# Editing an antibody against a Burkholderia DUF6566 protein

The surface this antibody Fv covered on its target, a DUF6566 domain-containing protein from Burkholderia, had two parts: loops offering backbone groups and acidic side chains, and a helix bearing glutamates beside hydrophobic residues.

Target sequence: MHKRIECHRDVFDGYEIIVESVQPAPGSTWMANVRVRKDGIESPRRYDFATEYETSDEATRAGIEIGRALVQSLRNAQRGID

Starting antibody: VH: QVQLQESGPGLVKPSETLSLTCTVSGFSVSRTALHWVRQAPGKGLEWLGVIMSSGSTHYNTPFTSRLTISVDTSKNQFSLKLSSVTAADTAVYYCARLRVGFFQHWGQGTLVTVSS VL: EIVLTQSPDFQSVTPKEKVTITCRASQSVLILLHWYQQKPDQSPKLLIKHANILESGIPSRFSGSGSGTDFTLTINSLEAEDAATYYCQQDYDRIVTFGQGTKLEIK

Predicted structure:
């Protein structure tokens, strides 16, 4: 049984978004693991989402969307918006 | 293009089994997770459960003994059976497709009334 | 089970006002929090995904913010058509839950 992993990167607002699109077994659906990095420092936490994706492209696009939301959340926390 | 539509009886007697079908188009039921959500009149949304593309199911805790979600890939349909119904099960029932963690596509909903 | 608690349960509002609705999760859901609008006799409609991303076709007066446990939906200048019930939803651990809802009415 051979797991497939496709690694993709995107740059958004000065952050690097790193997406691993994972097919756990041949013929299975895909999942996305997402983390963000700025100035060489990665987030301490990988965000594993349990949503099933039909294709690797779908998982990748979902991961990038999630990564961009994470970047926005980090910016808002940095500004102290409360 | 992506569409979901619920169908089934609108009236079910107490103690009987509520049975609904969701017919989908624009995607394959065998390649995504499919959910049931309900809403009692005047109340909020209540998640019932999911069937994964693998056939594995996960049900909301109150329903684990009464709920069955299944799929028929040849008809591109999935279904819900809820046994031993009472008036508390009167609700609008939705089938929905979860994409990227949120419900992007909902059926129109079908009201099921449980009444003697 | 992750419980989502919305505030307020109900609000009567005047057009052009800024409206703020909150959703608090019983444990962190990161940014996996989504907002829906539901009008009477209609299916819920997605407004905001992943805490702060506006869904395509949704007016820019809607916005979302927050992460972890505290989330906010904002309607910057209320329109009459925004009278509806609003729900938050999380998907962090495969068990989906919804907030109890916030009903907005126009004065």
């Amino acid at each position: 049984m051979h797991k497939r992993i496709e690694c993709h990167r995107d740059v958004f607002d000065g952050y690097e978004i790193i997406v691993e699109s994972v097919q756990p077994a041949p013929g299975s659906t895909w999942m996305a693991n997402v983390r963000v990095r700025k100035d060489g420092i990665e987030s301490p936490r990988r965000y594993d989402f349990a949503t099933e994706y039909e294709t690797s492209d779908e998982a990748t696009r979902a991961g990038i969307e999630i990564g961009r939301a994470l970047v926005q959340s980090l910016r808002n926390a940095q500004r102290g918006i409360d | 293009q992506v569409q979901l539509q619920e169908s089934g009886p609108g009236l079910v007697k107490p103690s009987e089994t509520l049975s609904l079908t969701c017919t989908v188009s624009g995607f394959s039921v065998s390649r995504t997770a499919l959910h049931w959500v309900r809403q009692a009149p005047g109340k909020g949304l209540e998640w019932l459960g999911v069937i994964m593309s693998s056939g594995s199911t996960h049900y909301n805790t109150p329903f684990t003994s009464r709920l069955t979600i299944s799929v028929d890939t040849s008809k591109n349909q999935f279904s819900l059976k809820l046994s031993s119904v009472t008036a508390a099960d009167t609700a609008v029932y939705y089938c929905a497709r979860l994409r990227v963690g949120f419900f992007q596509h909902w059926g129109q909903g079908t009201l099921v009334t449980v009444s003697s | 089970e992750i419980v989502l608690t919305q505030s307020p349960d109900f609000q009567s509002v005047t057009p052009k006002e800024k409206v703020t609705i909150t959703c608090r999760a019983s444990q962190s859901v990161l940014i996996l929090l989504h907002w829906y609008q539901q009008k009477p006799d209609q299916s819920p409609k997605l407004l905001i995904k992943h805490a702060n991303i506006l869904e395509s076709g949704i007016p820019s007066r809607f916005s979302g913010s927050g992460s972890g446990t505290d989330f906010t939906l904002t309607i910057n200048s209320l329109e009459a058509e925004d009278a509806a019930t609003y729900y938050c939803q999380q998907d962090y651990d495969r068990i989906v839950t919804f907030g109890q809802g916030t009903k907005l009415e126009i004065k």

Nothing here was measured; every structure and outcome was computed. Antibody residues are labelled heavy or light and numbered sequentially along each chain. Each variant was built on the template, the best design up to that point.

1. Think of leucine in place of heavy Arg31, isoleucine in place of light Leu30 and leucine in place of light Ile31 as a predicted downgrade to binding. The arginine had hydrogen-bonded to the backbone of target Gly27 and Glu54, while light Ile31 had rested on target Ala69 and Leu70. The variant could not be placed reliably, leaving the cause open.

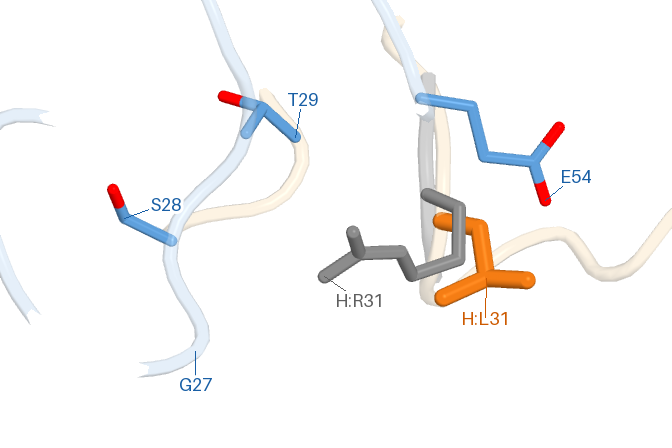
Leucine (new, orange) in place of heavy Arg31 (old, gray), overlaid on the earlier pose near target Gly27 and Glu54 (blue). Throughout, dashed lines are the polar contacts of just the one model drawn; the description keeps to bonds found in a majority of the models.

2. Assessed with serine in place of heavy Arg31 and isoleucine in place of light Leu30, the antibody underperformed the template in prediction. No dependable pose emerged. Light Leu30 had made no steady contact, so losing the arginine's hydrogen bonds was a plausible but unproven cause.

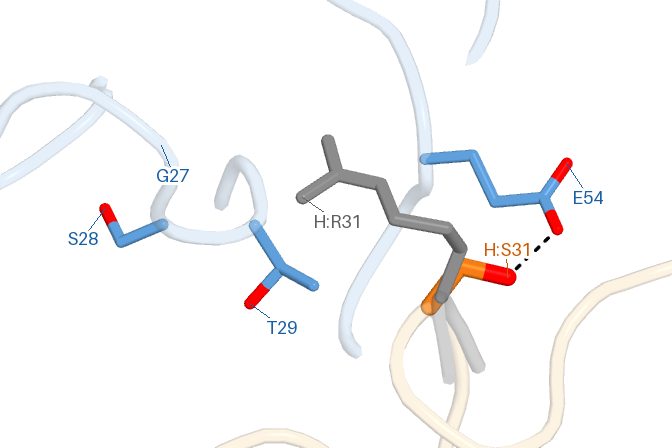
Serine in place of heavy Arg31, near target Gly27 and Glu54.

3. With lysine in place of heavy Arg31, predicted affinity roughly matched the template, which was retained. Lysine lost the backbone hydrogen bonds but still lay against target Glu54, suggesting that a long, positive side chain sufficed beside this acidic residue.

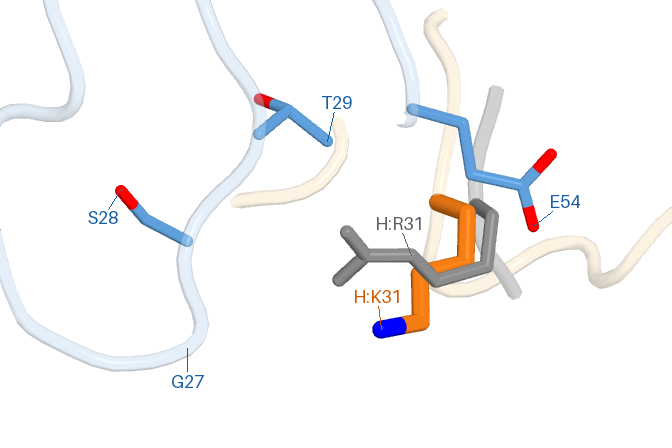
Lysine in place of heavy Arg31, near target Gly27 and Glu54.

4. The variant with alanine in place of heavy Val100 was expected to bind more tightly than the template, and replaced it. Valine had pressed against target Tyr53, Ala62 and Ile66; alanine only grazed target Thr51, Tyr53 and Ala62, while light Leu30 gained contact with target Arg45. The branched valine may have crowded the space between loop and helix.

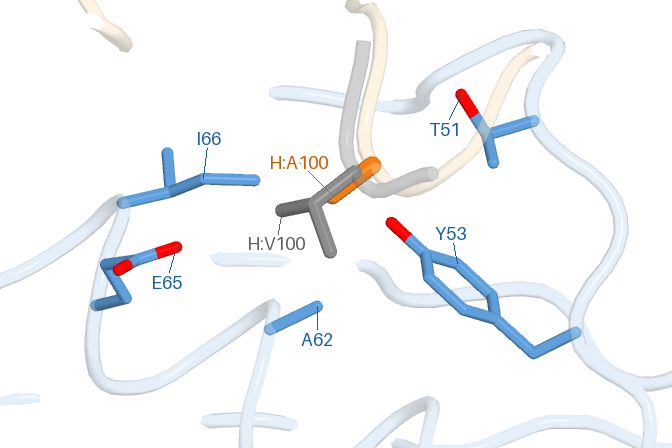
Alanine in place of heavy Val100, near target Tyr53, Ala62 and Ile66.

5. Think of lysine in place of heavy Arg31 and histidine in place of light Ile31 as a large predicted downgrade. Histidine kept contact with target Leu70 and bonded to Ser73, but hydrogen bonds to target Thr51 and Ala69 disappeared elsewhere. Since lysine had been tolerated earlier, the polar ring may have fitted poorly against the helix.

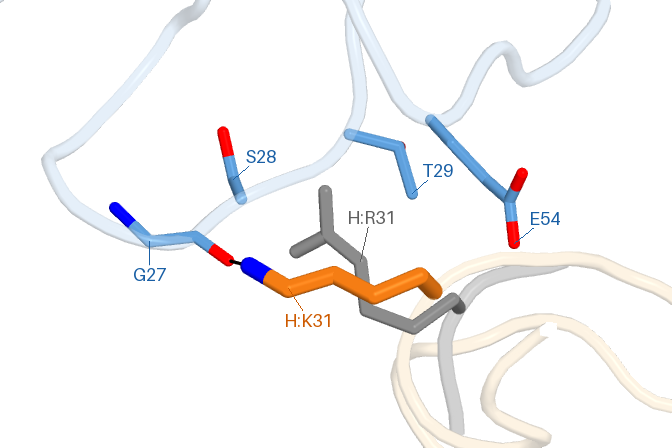
Lysine in place of heavy Arg31, near target Gly27, Thr29 and Glu54.

6. Assessed with histidine in place of heavy Arg31, threonine in place of heavy Met52 and methionine in place of light Asn52, the modelled antibody underperformed the template. All three still touched the target, but hydrogen bonds to its backbone at Gly27, Glu54 and Ala69 were gone. Packing apparently did not compensate.

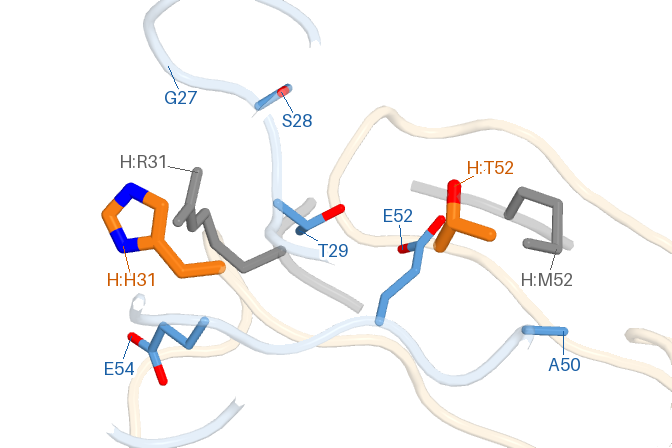
Histidine in place of heavy Arg31 and threonine in place of heavy Met52, near target Glu52 and Glu54.

7. With phenylalanine in place of heavy Met52, tyrosine in place of heavy Phe102 and alanine in place of light Ile31, predicted affinity increased greatly, giving a new template. Methionine had contacted only target Glu52, whereas the flat ring spanned Ala50, Thr51 and Glu52. Tyrosine's hydroxyl bonded to target Glu65, which the old side chain had merely brushed, and alanine met target Ala69 instead of Leu70. The pose also shifted, and no single edit could be credited.

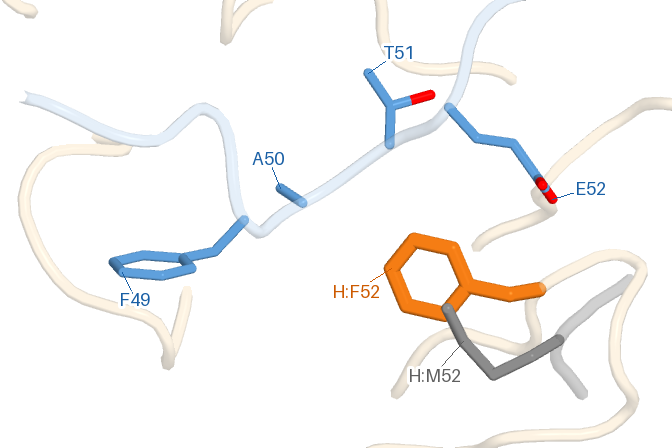
Phenylalanine in place of heavy Met52, near target Ala50, Thr51 and Glu52.

8. The variant with asparagine in place of heavy Ser53, histidine in place of heavy Tyr102 and glutamine in place of light Tyr92 was expected to bind less tightly than the template. Histidine preserved the bond to target Glu65. However, the serine's side-chain bond to target Glu52, light Tyr92's backbone bond to target Arg46 and heavy Arg99's salt bridge to target Glu65 all vanished, and any could have mattered.

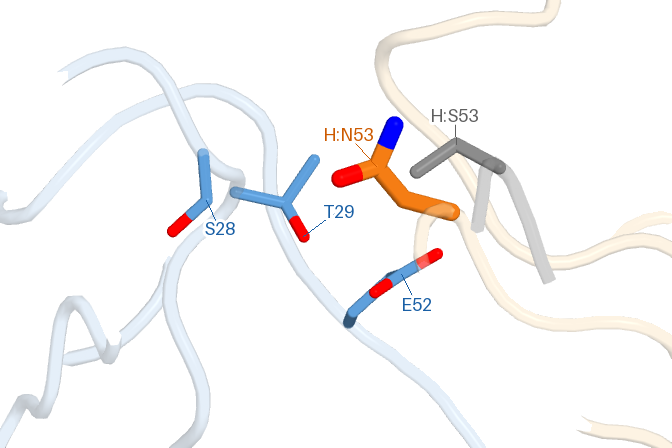
Asparagine in place of heavy Ser53, near target Thr29 and Glu52.

9. Think of phenylalanine in place of light Leu32 and isoleucine in place of light Val96 as a predicted upgrade; both entered the template. Leucine had reached only target Arg46, while the larger ring also covered Ile66 and Leu70. Isoleucine added just a faint touch on target Ala50. Burying the helix's hydrophobic patch probably helped, though the edits were not tried separately.

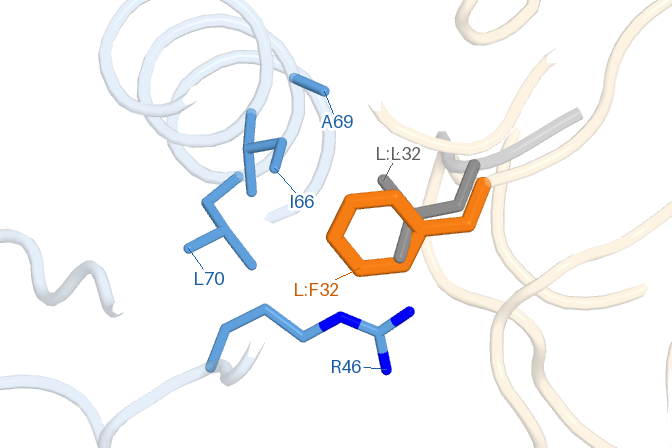
Phenylalanine in place of light Leu32, near target Arg46, Ile66 and Leu70.

10. Assessed with glycine in place of heavy Ser53, serine in place of heavy Arg99 and arginine in place of light Phe32, the antibody fell far below the template in prediction. The pose moved, and the edited positions lost their bonds to target Glu52 and Glu65 and their contact with Leu70. A positive charge may also have been unwelcome near target Arg46.

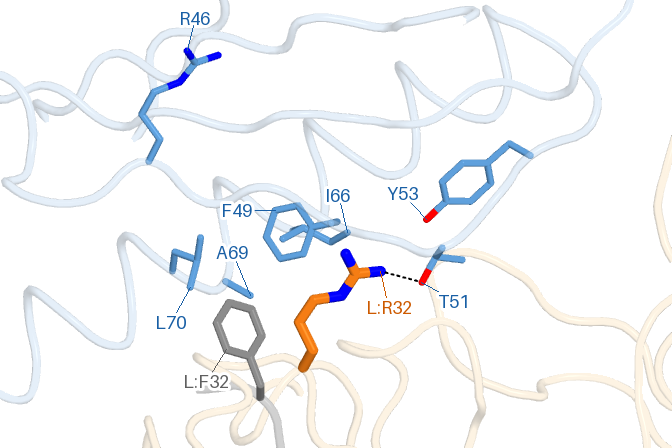
Arginine in place of light Phe32, near target Arg46, Phe49, Thr51 and Ile66.

11. With threonine in place of heavy Ala33 and tyrosine in place of heavy Gly101, computed affinity decreased sharply from the template. Glycine had scarcely touched the target, whereas tyrosine bonded to its Arg46 and Tyr47. Yet heavy position 33 lost its backbone bond to target Glu52, and contacts elsewhere with target Thr51 and Ala62 lapsed. The added bulk may have displaced neighbours.

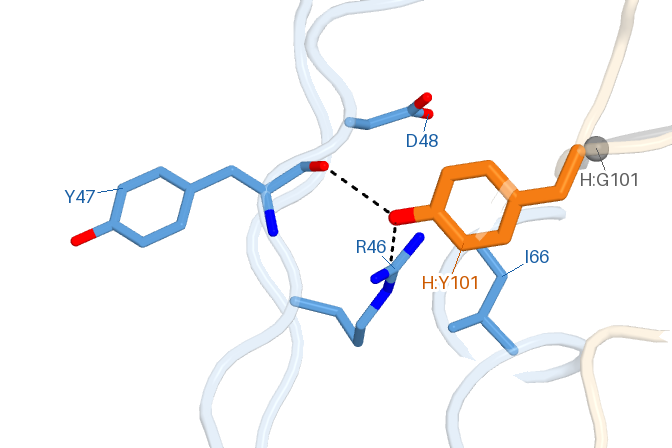
Tyrosine in place of heavy Gly101, near target Arg46, Tyr47 and Asp48.

12. The variant with methionine in place of heavy Arg99 and glycine in place of heavy Ala100 was expected to bind far less tightly than the template. Neutral methionine could not keep the salt bridge to target Glu65, although light Lys49 formed one. Glycine's backbone bonded to target Thr51 instead of Tyr53, and both positions left target Ala62. This heavy loop may have become too loosely seated.

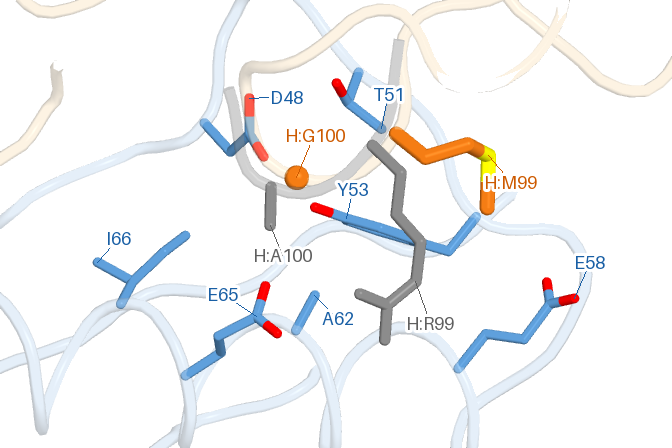
Methionine in place of heavy Arg99 and glycine in place of heavy Ala100, near target Ala62 and Glu65.

13. Think of tyrosine in place of heavy Arg99, glutamate in place of light Leu30 and leucine in place of light Phe32 as a predicted downgrade. Tyrosine traded the salt bridge for contact with target Tyr53 and Glu58. Leucine fell short of target Ile66 and Leu70, while glutamate settled against the latter, probably a poor partner for a hydrophobic side chain.

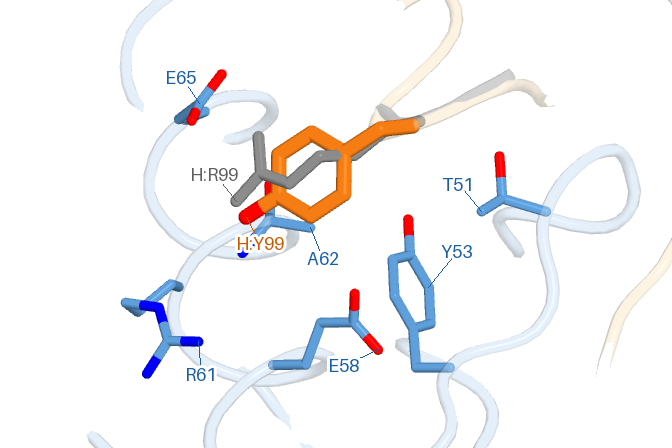
Tyrosine in place of heavy Arg99, near target Tyr53, Glu58 and Glu65.

14. Assessed with alanine in place of heavy Ser30 and asparagine in place of heavy Phe52, the modelled antibody greatly underperformed the template. Neither residue at heavy position 30 made steady contact. Asparagine only skimmed target Glu52, where the ring had covered Ala50 through Glu52, pointing to lost packing as a likely cause.

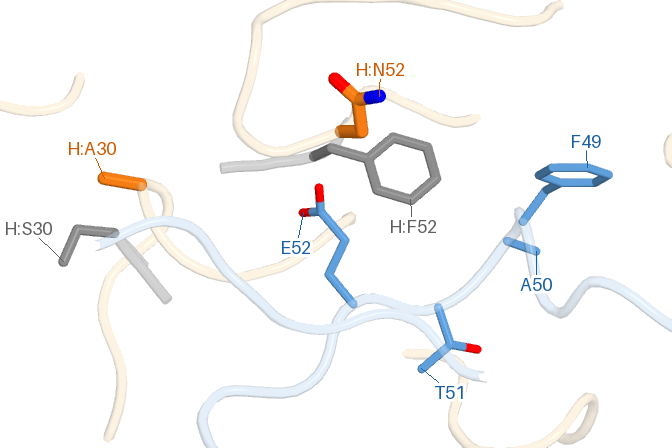
Alanine in place of heavy Ser30 and asparagine in place of heavy Phe52, with target Phe49 through Glu52.

15. With lysine in place of light Asn52, predicted affinity was about level with the template, which stayed unchanged. A hydrogen bond to target Gln72 dwindled to a glancing contact, suggesting that it had contributed little.

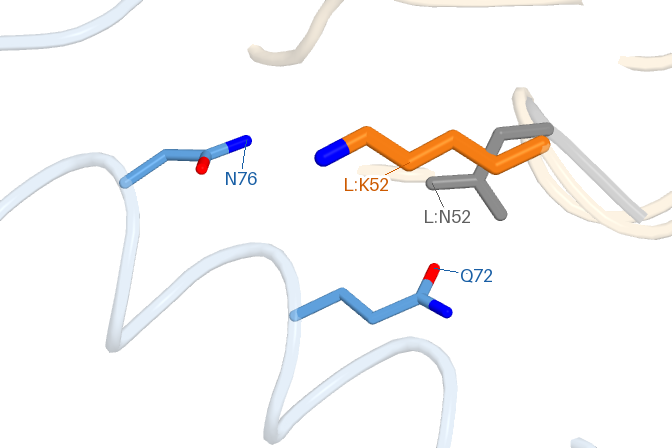
Lysine in place of light Asn52, near target Gln72 and Asn76.

16. The variant with only asparagine in place of heavy Phe52 was expected to bind far less tightly than the template. Packing across target Ala50 through Glu52 disappeared, as did contacts of heavy Arg31 with target Glu54 and heavy Leu98 with target Thr51. This isolated edit suggested that the ring both covered the loop and steadied nearby contacts.

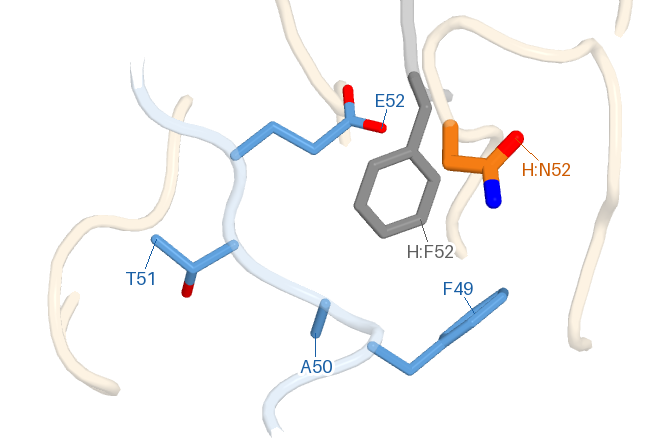
Asparagine in place of heavy Phe52, near target Ala50, Thr51 and Glu52.

17. Think of methionine in place of heavy Phe52, leucine in place of light Phe32 and glutamine in place of light Asp91 as a large predicted downgrade. Methionine missed target Thr51, and leucine missed target Ile66 and Leu70. Glutamine kept the backbone bond to target Arg46 but lacked the charge for its salt bridge. All three losses may have contributed.

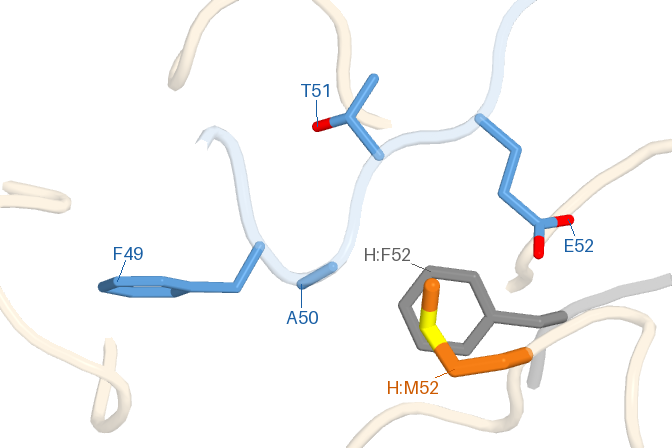
Methionine in place of heavy Phe52, near target Ala50, Thr51 and Glu52.

The best design was variant 9, with a confidently modelled interface and predicted binding far better than the start. It carried forward heavy Phe52, Ala100 and Tyr102, and light Ala31, Phe32 and Ile96.

Final antibody: VH: QVQLQESGPGLVKPSETLSLTCTVSGFSVSRTALHWVRQAPGKGLEWLGVIFSSGSTHYNTPFTSRLTISVDTSKNQFSLKLSSVTAADTAVYYCARLRAGYFQHWGQGTLVTVSS VL: EIVLTQSPDFQSVTPKEKVTITCRASQSVLAFLHWYQQKPDQSPKLLIKHANILESGIPSRFSGSGSGTDFTLTINSLEAEDAATYYCQQDYDRIITFGQGTKLEIK

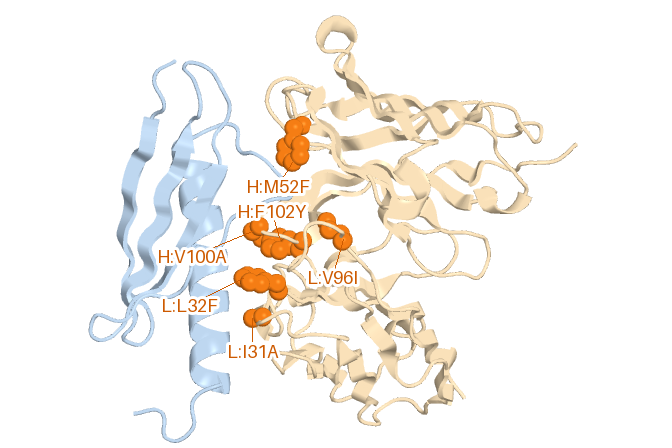
The final complex, with the target pale blue, the antibody pale orange and side chains differing from the start as orange spheres.

Along the target's loops, the predictions favored an aromatic ring at heavy 52 over target Ala50 through Glu52, and arginine or lysine at heavy 31 beside target Glu54. Between loop and helix, they preferred alanine to valine at heavy 100. Less directly, combined edits supported phenylalanine at light 32 over target Ile66 and Leu70, and matched partners for the target's charges: heavy Ser53 for target Glu52, heavy Arg99 and Tyr102 for target Glu65, and light Asp91 for target Arg46.

The predictions argued against a small polar residue at heavy 52 and, more tentatively, against bulk at heavy 33 and 101, histidine at light 31 and positive charge at light 32. Overall, they favored broad rings on the target's packing surfaces and small side chains where space appeared tight.